# Shaping a minibinder for a bacterial epimerase/dehydratase

The target is a bacterial protein of the NAD-dependent epimerase/dehydratase family. Its site combines helices, a strand and nearby loops, and presents both hydrophobic and charged side chains.

Target sequence: MLGPDYSHSIRLITNMLNGQPGCLNVNSCCVDVRDVADLHLRAMTDPAARGERFLATVGKSMWMIEIAKLLRQHFGKKAGKVSTEVWPDEQVRIASRTNEQLKAVVPLLNYDMNATGEKAERLLGWAPQSREGAIIATAESLFRLGLVSA

Starting binder, 74 residues: RLVPAEIPVGENVQVVDMPGFDSPREARDVGRELIAHVRARQPSDIELEAEIEPIFDPASGTWIARVTFTVRPR

Backbone model:
Amino acid sequence: MLGPDYSHSIRLITNMLNGQPGCLNVNSCCVDVRDVADLHLRAMTDPAARGERFLATVGKSMWMIEIAKLLRQHFGKKAGKVSTEVWPDEQVRIASRTNEQLKAVVPLLNYDMNATGEKAERLLGWAPQSREGAIIATAESLFRLGLVSA
Amino acid sequence: RLVPAEIPVGENVQVVDMPGFDSPREARDVGRELIAHVRARQPSDIELEAEIEPIFDPASGTWIARVTFTVRPR
């Protein structure tokens, strides 16, 4: 498989590492599929899970600017293409009138998913990889597999 | 809008939704990866059936990998 960290954030990180020219005010949950599987197994087997609902997410979701800063801080020159320039939401809305890819983003602007996995951590002892660790591991995999260029 | 749904131990169906994929193929690939991790560690006294359904979410413009597990005593 293309690394064990196929999360819904992999496209975002790929685009950032390859020089996407700015950060949008969008928010992402970063969780490793192996940690999702672990939570599911714990919920299947632990009596404390009975009648409960759990979310498979790690800490607070991260804004794109936070991810950008993390990548630059951790990887230095290898992340030199990562922009930390934030586009105001109104500029994105204006540009979306002529850009179909941006039209899909507009509903997500400034939307905080506000999701937490704290209940699973407390009740089931779920101990997922940190959100920062998952992002770093994803980027390391992308570099190793040659899917992004430094 | 996109929320993982779990059915606790003792019920026979559990659903895991994993959002944010670029294509139905990517969603299906990650769904298979989840299933493989679960099967490697599942209790020996159950039968576990798994199905993957990629679902397009028009609100986000991305695909959800929905994996449905059906659990039965062996």
């Amino acid at each position: 498989m293309l690394g064990p960290d196929y999360s819904h954030s992999i496209r975002l990180i790929t685009n950032m590492l390859n020089g996407q020219p700015g950060c949008l005010n969008v928010n992402s949950c970063c969780v490793d599929v192996r940690d999702v599987a672990d939570l599911h197994l714990r919920a299947m087997t632990d009596p404390a899970a009975r009648g409960e609902r759990f979310l498979a997410t790690v800490g607070k979701s991260m804004w794109m600017i936070e991810i950008a800063k993390l990548l630059r801080q951790h990887f230095g020159k290898k992340a030199g293409k990562v922009s930390t320039e934030v586009w105001p939401d109104e500029q994105v809305r204006i540009a979306s009138r002529t850009n179909e890819q941006l039209k899909a983003v507009v509903p997500l602007l400034n939307y905080d998913m506000n999701a937490t996995g704290e209940k699973a951590e407390r009740l089931l002892g779920w101990a997922p990889q940190s959100r920062e660790g998952a992002i770093i591991a994803t980027a390391e995999s992308l570099f190793r597999l040659g899917l992004v260029s430094a | 809008r996109l929320v993982p749904a779990e059915i606790p131990v003792g019920e026979n169906v559990q659903v895991v939704d994993m959002p944010g994929f670029d294509s139905p193929r990517e969603a299906r690939d990650v769904g298979r990866e989840l299933i493989a991790h679960v099967r490697a560690r599942q209790p020996s006294d159950i039968e576990l059936e798994a199905e993957i359904e990629p679902i397009f979410d028009p609100a986000s413009g991305t695909w959800i990998a929905r994996v449905t597990f059906t659990v039965r005593p062996r």

At the outset, the binder's first helix lies against the target helix bearing Val33, Ala37, His40 and Leu41. All structures and binding outcomes here are computed, not measured. Each trial mutates the incumbent, the best design so far, and is compared with it.

## Trial 1: V9W

Is binding better after V9W, or not?

Prediction: Not better. It is expected to be worse, and the incumbent stays.

Val9, in the binder's first strand, only grazes target Ala43, Asp46 and Arg50. The tryptophan variant cannot be placed reliably on the target. Its large ring system may need more room than this position offers.

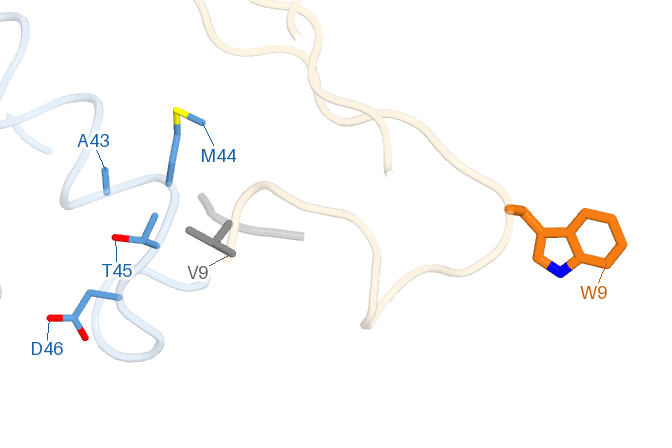
V9W laid onto the earlier pose, with the old side chain gray, the new one orange, and target Ala43, Met44, Thr45 and Asp46 blue. Dashes in these pictures mark polar contacts in a single prediction; the discussion ignores those that don't recur across predictions.

## Trial 2: R1L and A59Y

Is the variant with R1L and A59Y expected to keep, gain or lose binding?

Prediction: It is likely to keep about the same binding. Neither mutation is carried forward.

Both positions lie in binder loops. Arg1 brushes target Leu108 and Tyr111, whereas leucine rests against target Val26 and Leu108. Position 59 makes no lasting contact before or after. The binder shifts, gaining some contacts and losing others, which may cancel out.

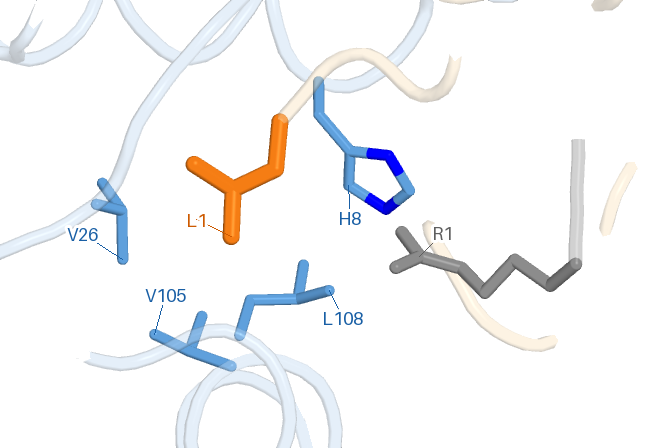
R1L near target His8, Val26, Val105 and Leu108, with the old binder laid onto the new pose.

## Trial 3: L34F

How would you describe the impact of L34F on binding?

Prediction: Negative, most likely. The incumbent keeps its leucine.

Leu34, in the binder's first helix, nestles against target Val33, Val36 and Ala37. With phenylalanine, no dependable pose emerges. Both side chains are hydrophobic, so the difficulty is probably the ring's size or shape.

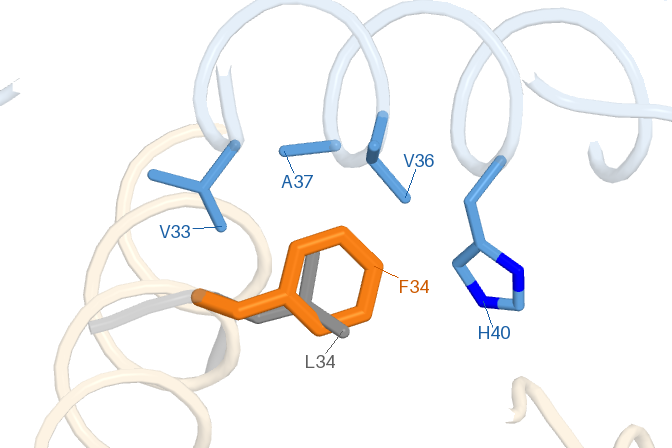
L34F laid onto the earlier pose, beside target Val33, Val36, Ala37 and His40.

## Trial 4: L34Y

Is the L34Y variant worse at binding than the incumbent?

Prediction: Yes, it is modelled as worse and is set aside.

Tyrosine replaces the same leucine opposite target Val33, Val36 and Ala37, and again the binder's placement becomes uncertain. Since phenylalanine also fares worse, aromatic bulk is a likelier cause than the hydroxyl alone.

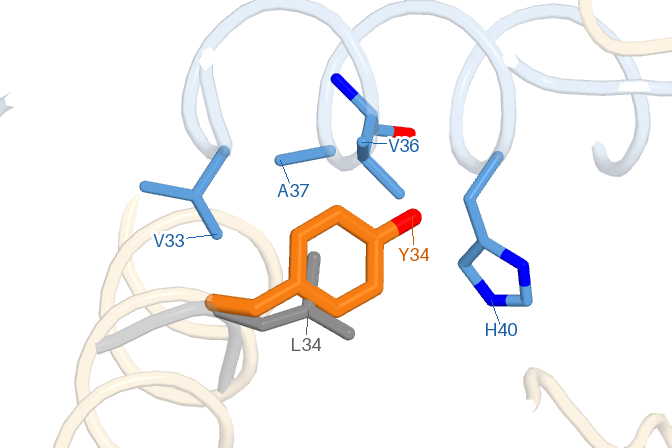
L34Y laid onto the earlier pose, beside target Val33, Val36, Ala37 and His40.

## Trial 5: L34Y and V38K

Do L34Y and V38K together leave binding unchanged?

Prediction: No, computed binding drops sharply. The incumbent stands.

Binder Val38, one helical turn beyond Leu34, touches target Ala37, His40 and Leu41. The double mutant has no reliable pose. Its loss is larger than that of L34Y alone, suggesting that a long, charged lysine suits this largely nonpolar patch poorly, at least alongside tyrosine.

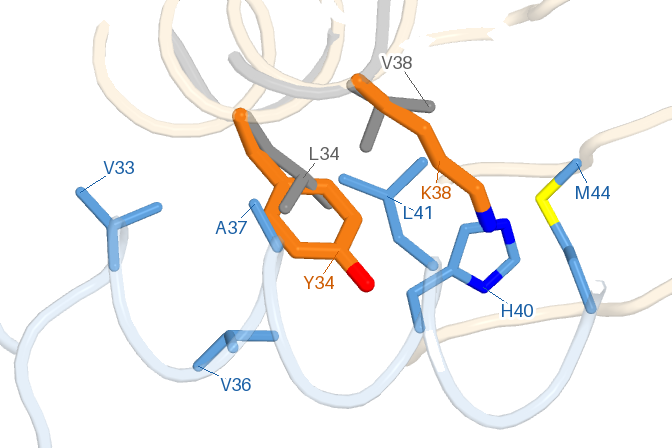
L34Y and V38K laid onto the earlier pose, with target Val33, Val36, Ala37, His40, Leu41 and Met44.

## Trial 6: P4F and Q42K

Are P4F and Q42K worth making?

Prediction: Probably, yes. A large gain in binding is predicted, and this variant becomes the incumbent.

In the binder's first strand, Pro4 meets target Leu55, while phenylalanine also reaches target Cys29 and Thr57. The pose shifts: binder Arg1 forms a backbone hydrogen bond with target Val33, and binder Leu2 settles against target Cys30. Binder loop position 42 only skims target Leu41, as either glutamine or lysine. The contacts point toward P4F, which adds nonpolar surface and removes proline's backbone constraint, but neither mutation is tested alone.

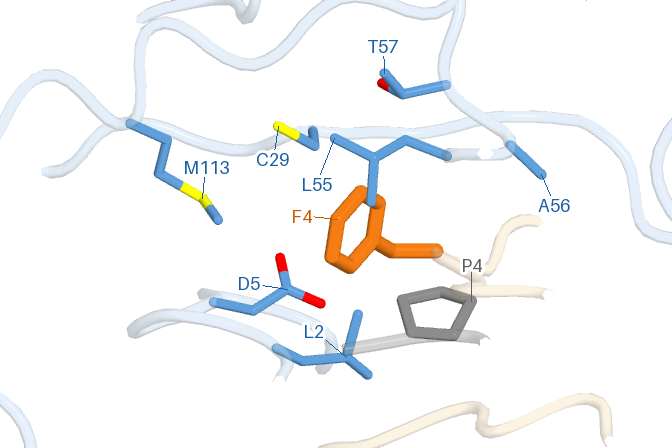
P4F near target Cys29, Leu55, Ala56 and Thr57, with the old binder laid onto the new pose.

## Trial 7: D22H

Is binding better after D22H, or not?

Prediction: Not better. It is expected to be far worse, so aspartate stays.

Asp22, in a binder loop, forms a salt bridge with target Arg11 and a hydrogen bond with target His8. Histidine still touches Arg11 and hydrogen-bonds to target Asp5 instead, but the salt bridge is gone. Losing that charge pairing plausibly explains the drop.

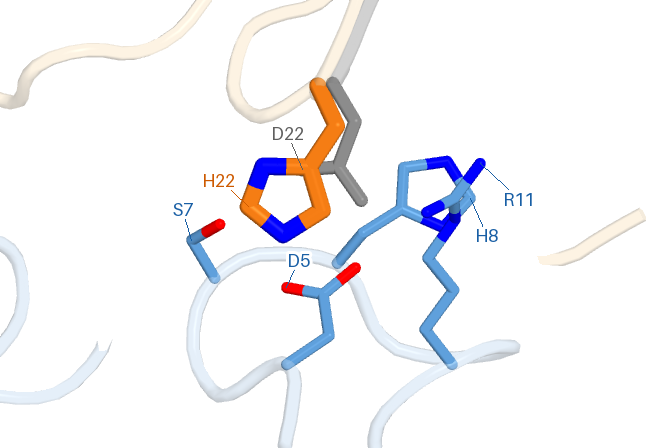
D22H with target Asp5, Ser7, His8 and Arg11.

## Trial 8: F4N and P19R

Should the variant with F4N and P19R keep, gain or lose binding?

Prediction: It is likely to lose binding, and both mutations are dropped.

Asparagine at binder position 4 retains target Cys29 but gives up Leu55 and Thr57. Pro19, in the binder's second strand, touches target Leu2, while arginine finds no steady partner. Binder Gln14 also loses its hydrogen bond to target His40. Reduced packing at either mutated position could be responsible.

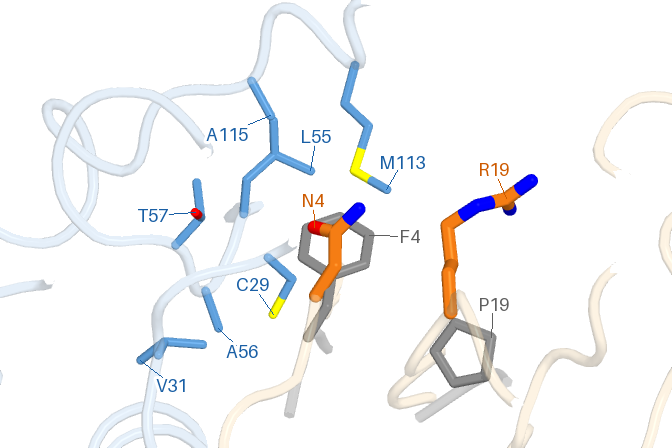
The F4N and P19R variant, with target Cys29, Val31, Leu55 and Thr57 among the residues drawn.

## Trial 9: V16S

How would you describe the impact of V16S on binding?

Prediction: Positive, most likely. The mutation joins the incumbent.

Val16, in the binder's second strand, now makes only glancing contact with target Val36 and His40. Serine hydrogen-bonds to that histidine, so a small polar group seems to use the space better. Nearby packing also rearranges, with binder Ile7 meeting target His40 as binder Val38 leaves it.

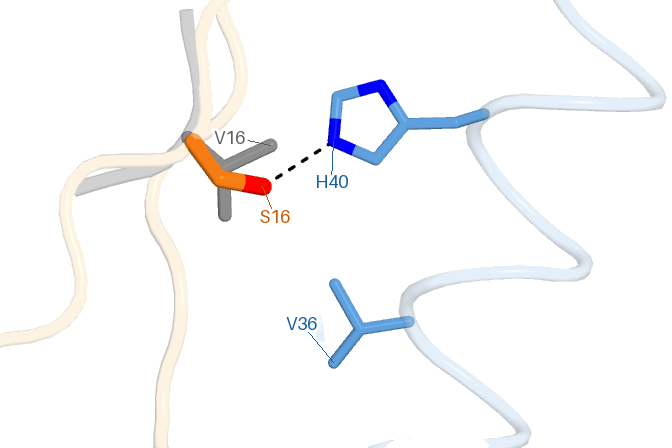
V16S with target Val36 and His40.

## Trial 10: R41E

Is the R41E variant worse at binding than the incumbent?

Prediction: No, their computed binding is comparable. Arginine is retained.

Arg41, in the binder's first helix, forms a salt bridge with target Asp38 and leans on target Leu41. Glutamate loses the bridge but keeps the packing. This charge pair apparently matters less than the one at binder Asp22.

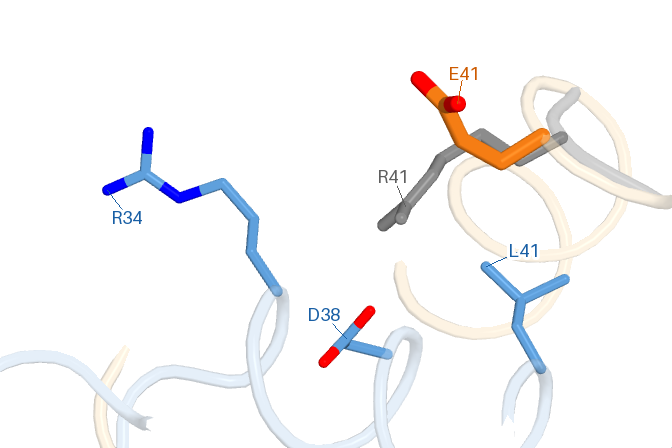
R41E with target Arg34, Asp38 and Leu41.

## Trial 11: L34W

Does L34W leave binding unchanged?

Prediction: No, modelled binding falls steeply. Leucine stays.

Binder Leu34 now contacts target Val33, Val36, Ala37 and His40. Tryptophan keeps all but Ala37, yet the start of the binder chain loses contacts, including the backbone hydrogen bond from Arg1 to target Val33. The bulky ring may disturb that neighboring segment, in keeping with the poor showing of the other aromatics here.

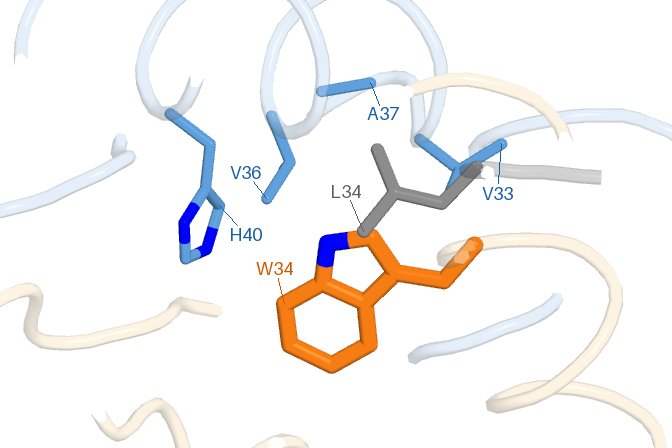
L34W with target Val33, Val36, Ala37 and His40.

## Trial 12: R1M

Is R1M worth making?

Prediction: Probably, yes. A gain in binding is predicted, making this the new incumbent.

At the binder's N-terminus, methionine preserves arginine's backbone hydrogen bond with target Val33 and adds packing against target Ile10 and Val33. A flexible, uncharged side chain plausibly suits these hydrophobic neighbors. The leucine of trial 2 is no direct comparison, since it comes with another mutation and a different pose.

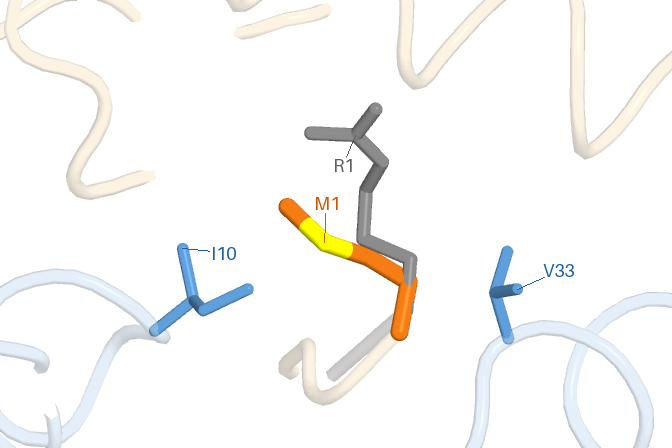
R1M with target Ile10 and Val33.

## Trial 13: Q14V

Is binding better after Q14V, or not?

Prediction: Not better; it is expected to be about the same. Glutamine remains.

Gln14, in the binder's second strand, hydrogen-bonds to target His40 and touches target Ala43. Valine gives up the bond but lies against both Ala43 and target Met44. The added nonpolar contact may offset the loss.

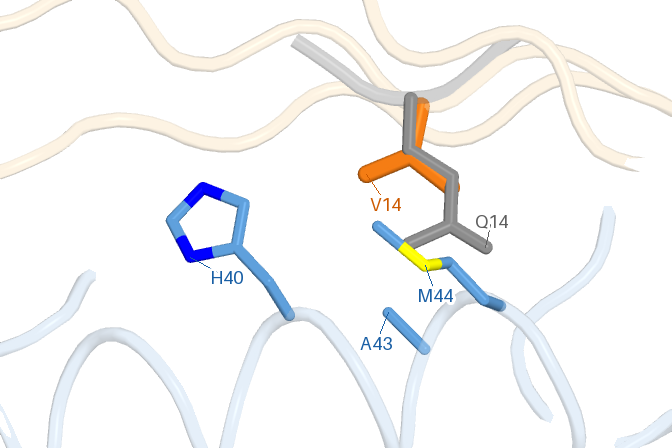
Q14V with target His40, Ala43 and Met44.

## Trial 14: K42L

Is the K42L variant expected to keep, gain or lose binding?

Prediction: It is likely to keep it, and the incumbent is unchanged.

Binder Lys42 scarcely reaches target Leu41 from its loop. Leucine engages target Met44, but binder Leu48 loses its own contact with that residue. One hydrophobic contact seems simply to replace another.

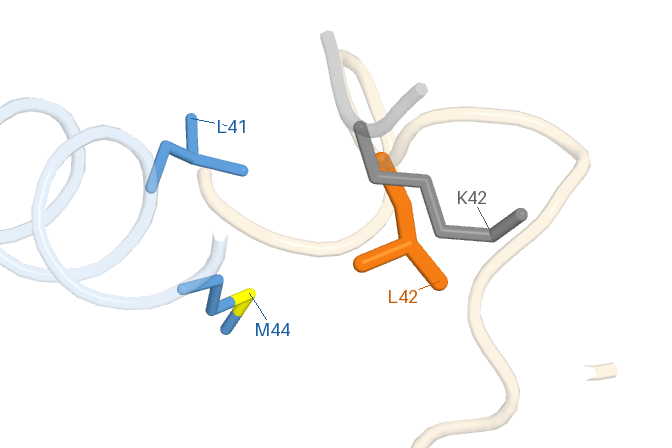
K42L with target Leu41 and Met44.

## Trial 15: M1R and P19Y

How would you describe the impact of M1R and P19Y on binding?

Prediction: Negative, most likely. Neither is adopted.

Arginine at binder position 1 keeps the backbone bond and packing with target Val33 but loses target Ile10. Binder Pro19 has no stable contact at this stage, and tyrosine only brushes target Ser7. Undoing the gain of trial 12 could explain the loss, though P19Y may contribute.

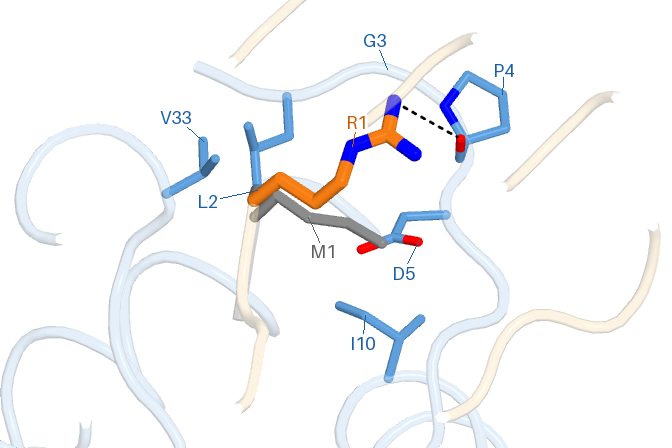
M1R with target Ile10, Val33 and the stretch from Leu2 to Asp5.

## Trial 16: E49R

Is the E49R variant worse at binding than the incumbent?

Prediction: No, they are modelled as comparable. Glutamate stays.

Position 49, in the binder's third strand, has no persistent target contact with either side chain, which probably explains why reversing its charge matters little. Binder Leu2 loses contact with target Cys30 and Thr138, without an evident cost.

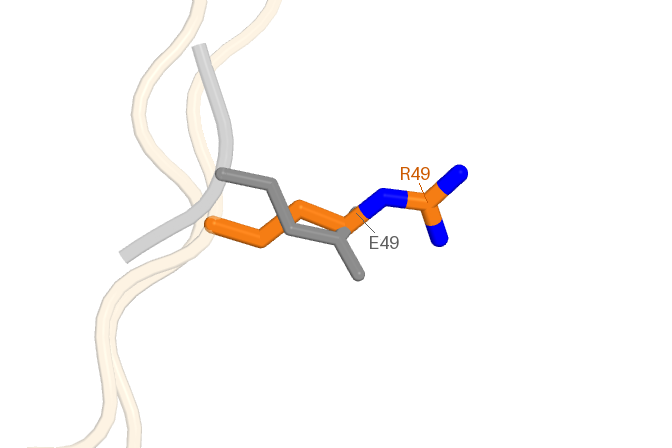
E49R, with no target residue close enough to be drawn.

## What the predictions favor

The best design is that of trial 12, carrying R1M, P4F, V16S and Q42K. It is predicted to bind far better than the start, with a confidently modelled interface.

Final sequence: MLVFAEIPVGENVQVSDMPGFDSPREARDVGRELIAHVRARKPSDIELEAEIEPIFDPASGTWIARVTFTVRPR

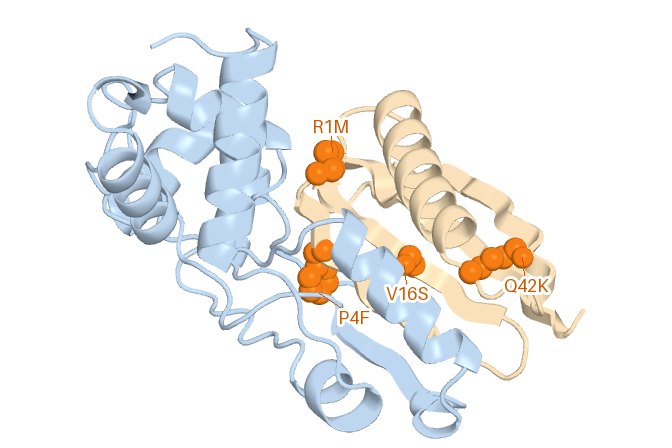
The final complex, with the target pale blue, the binder pale orange and the side chains that differ from the start as orange spheres.

The predictions favor a binder whose N-terminus and first strand form backbone hydrogen bonds with target Val31, Val33, Gly51, Glu52, Phe54 and Ala56. Hydrophobic side chains accompany this pairing: binder Met1 reaches target Ile10, and binder Phe4 covers target Cys29, Leu55 and Thr57, although its contribution is never isolated.

Against the target helix, they favor leucine at binder position 34, a compact nonpolar residue such as valine at 38, and a small hydrogen-bonding serine at 16 for target His40. Binder position 22 appears to need a negative charge opposite target Arg11. Binder positions 14, 41, 42 and 49 tolerate the single mutations tried, with no predicted gain.

In the binder, the predictions argue against aromatic rings at 34, tryptophan at 9, histidine at 22 and, at least alongside L34Y, lysine at 38.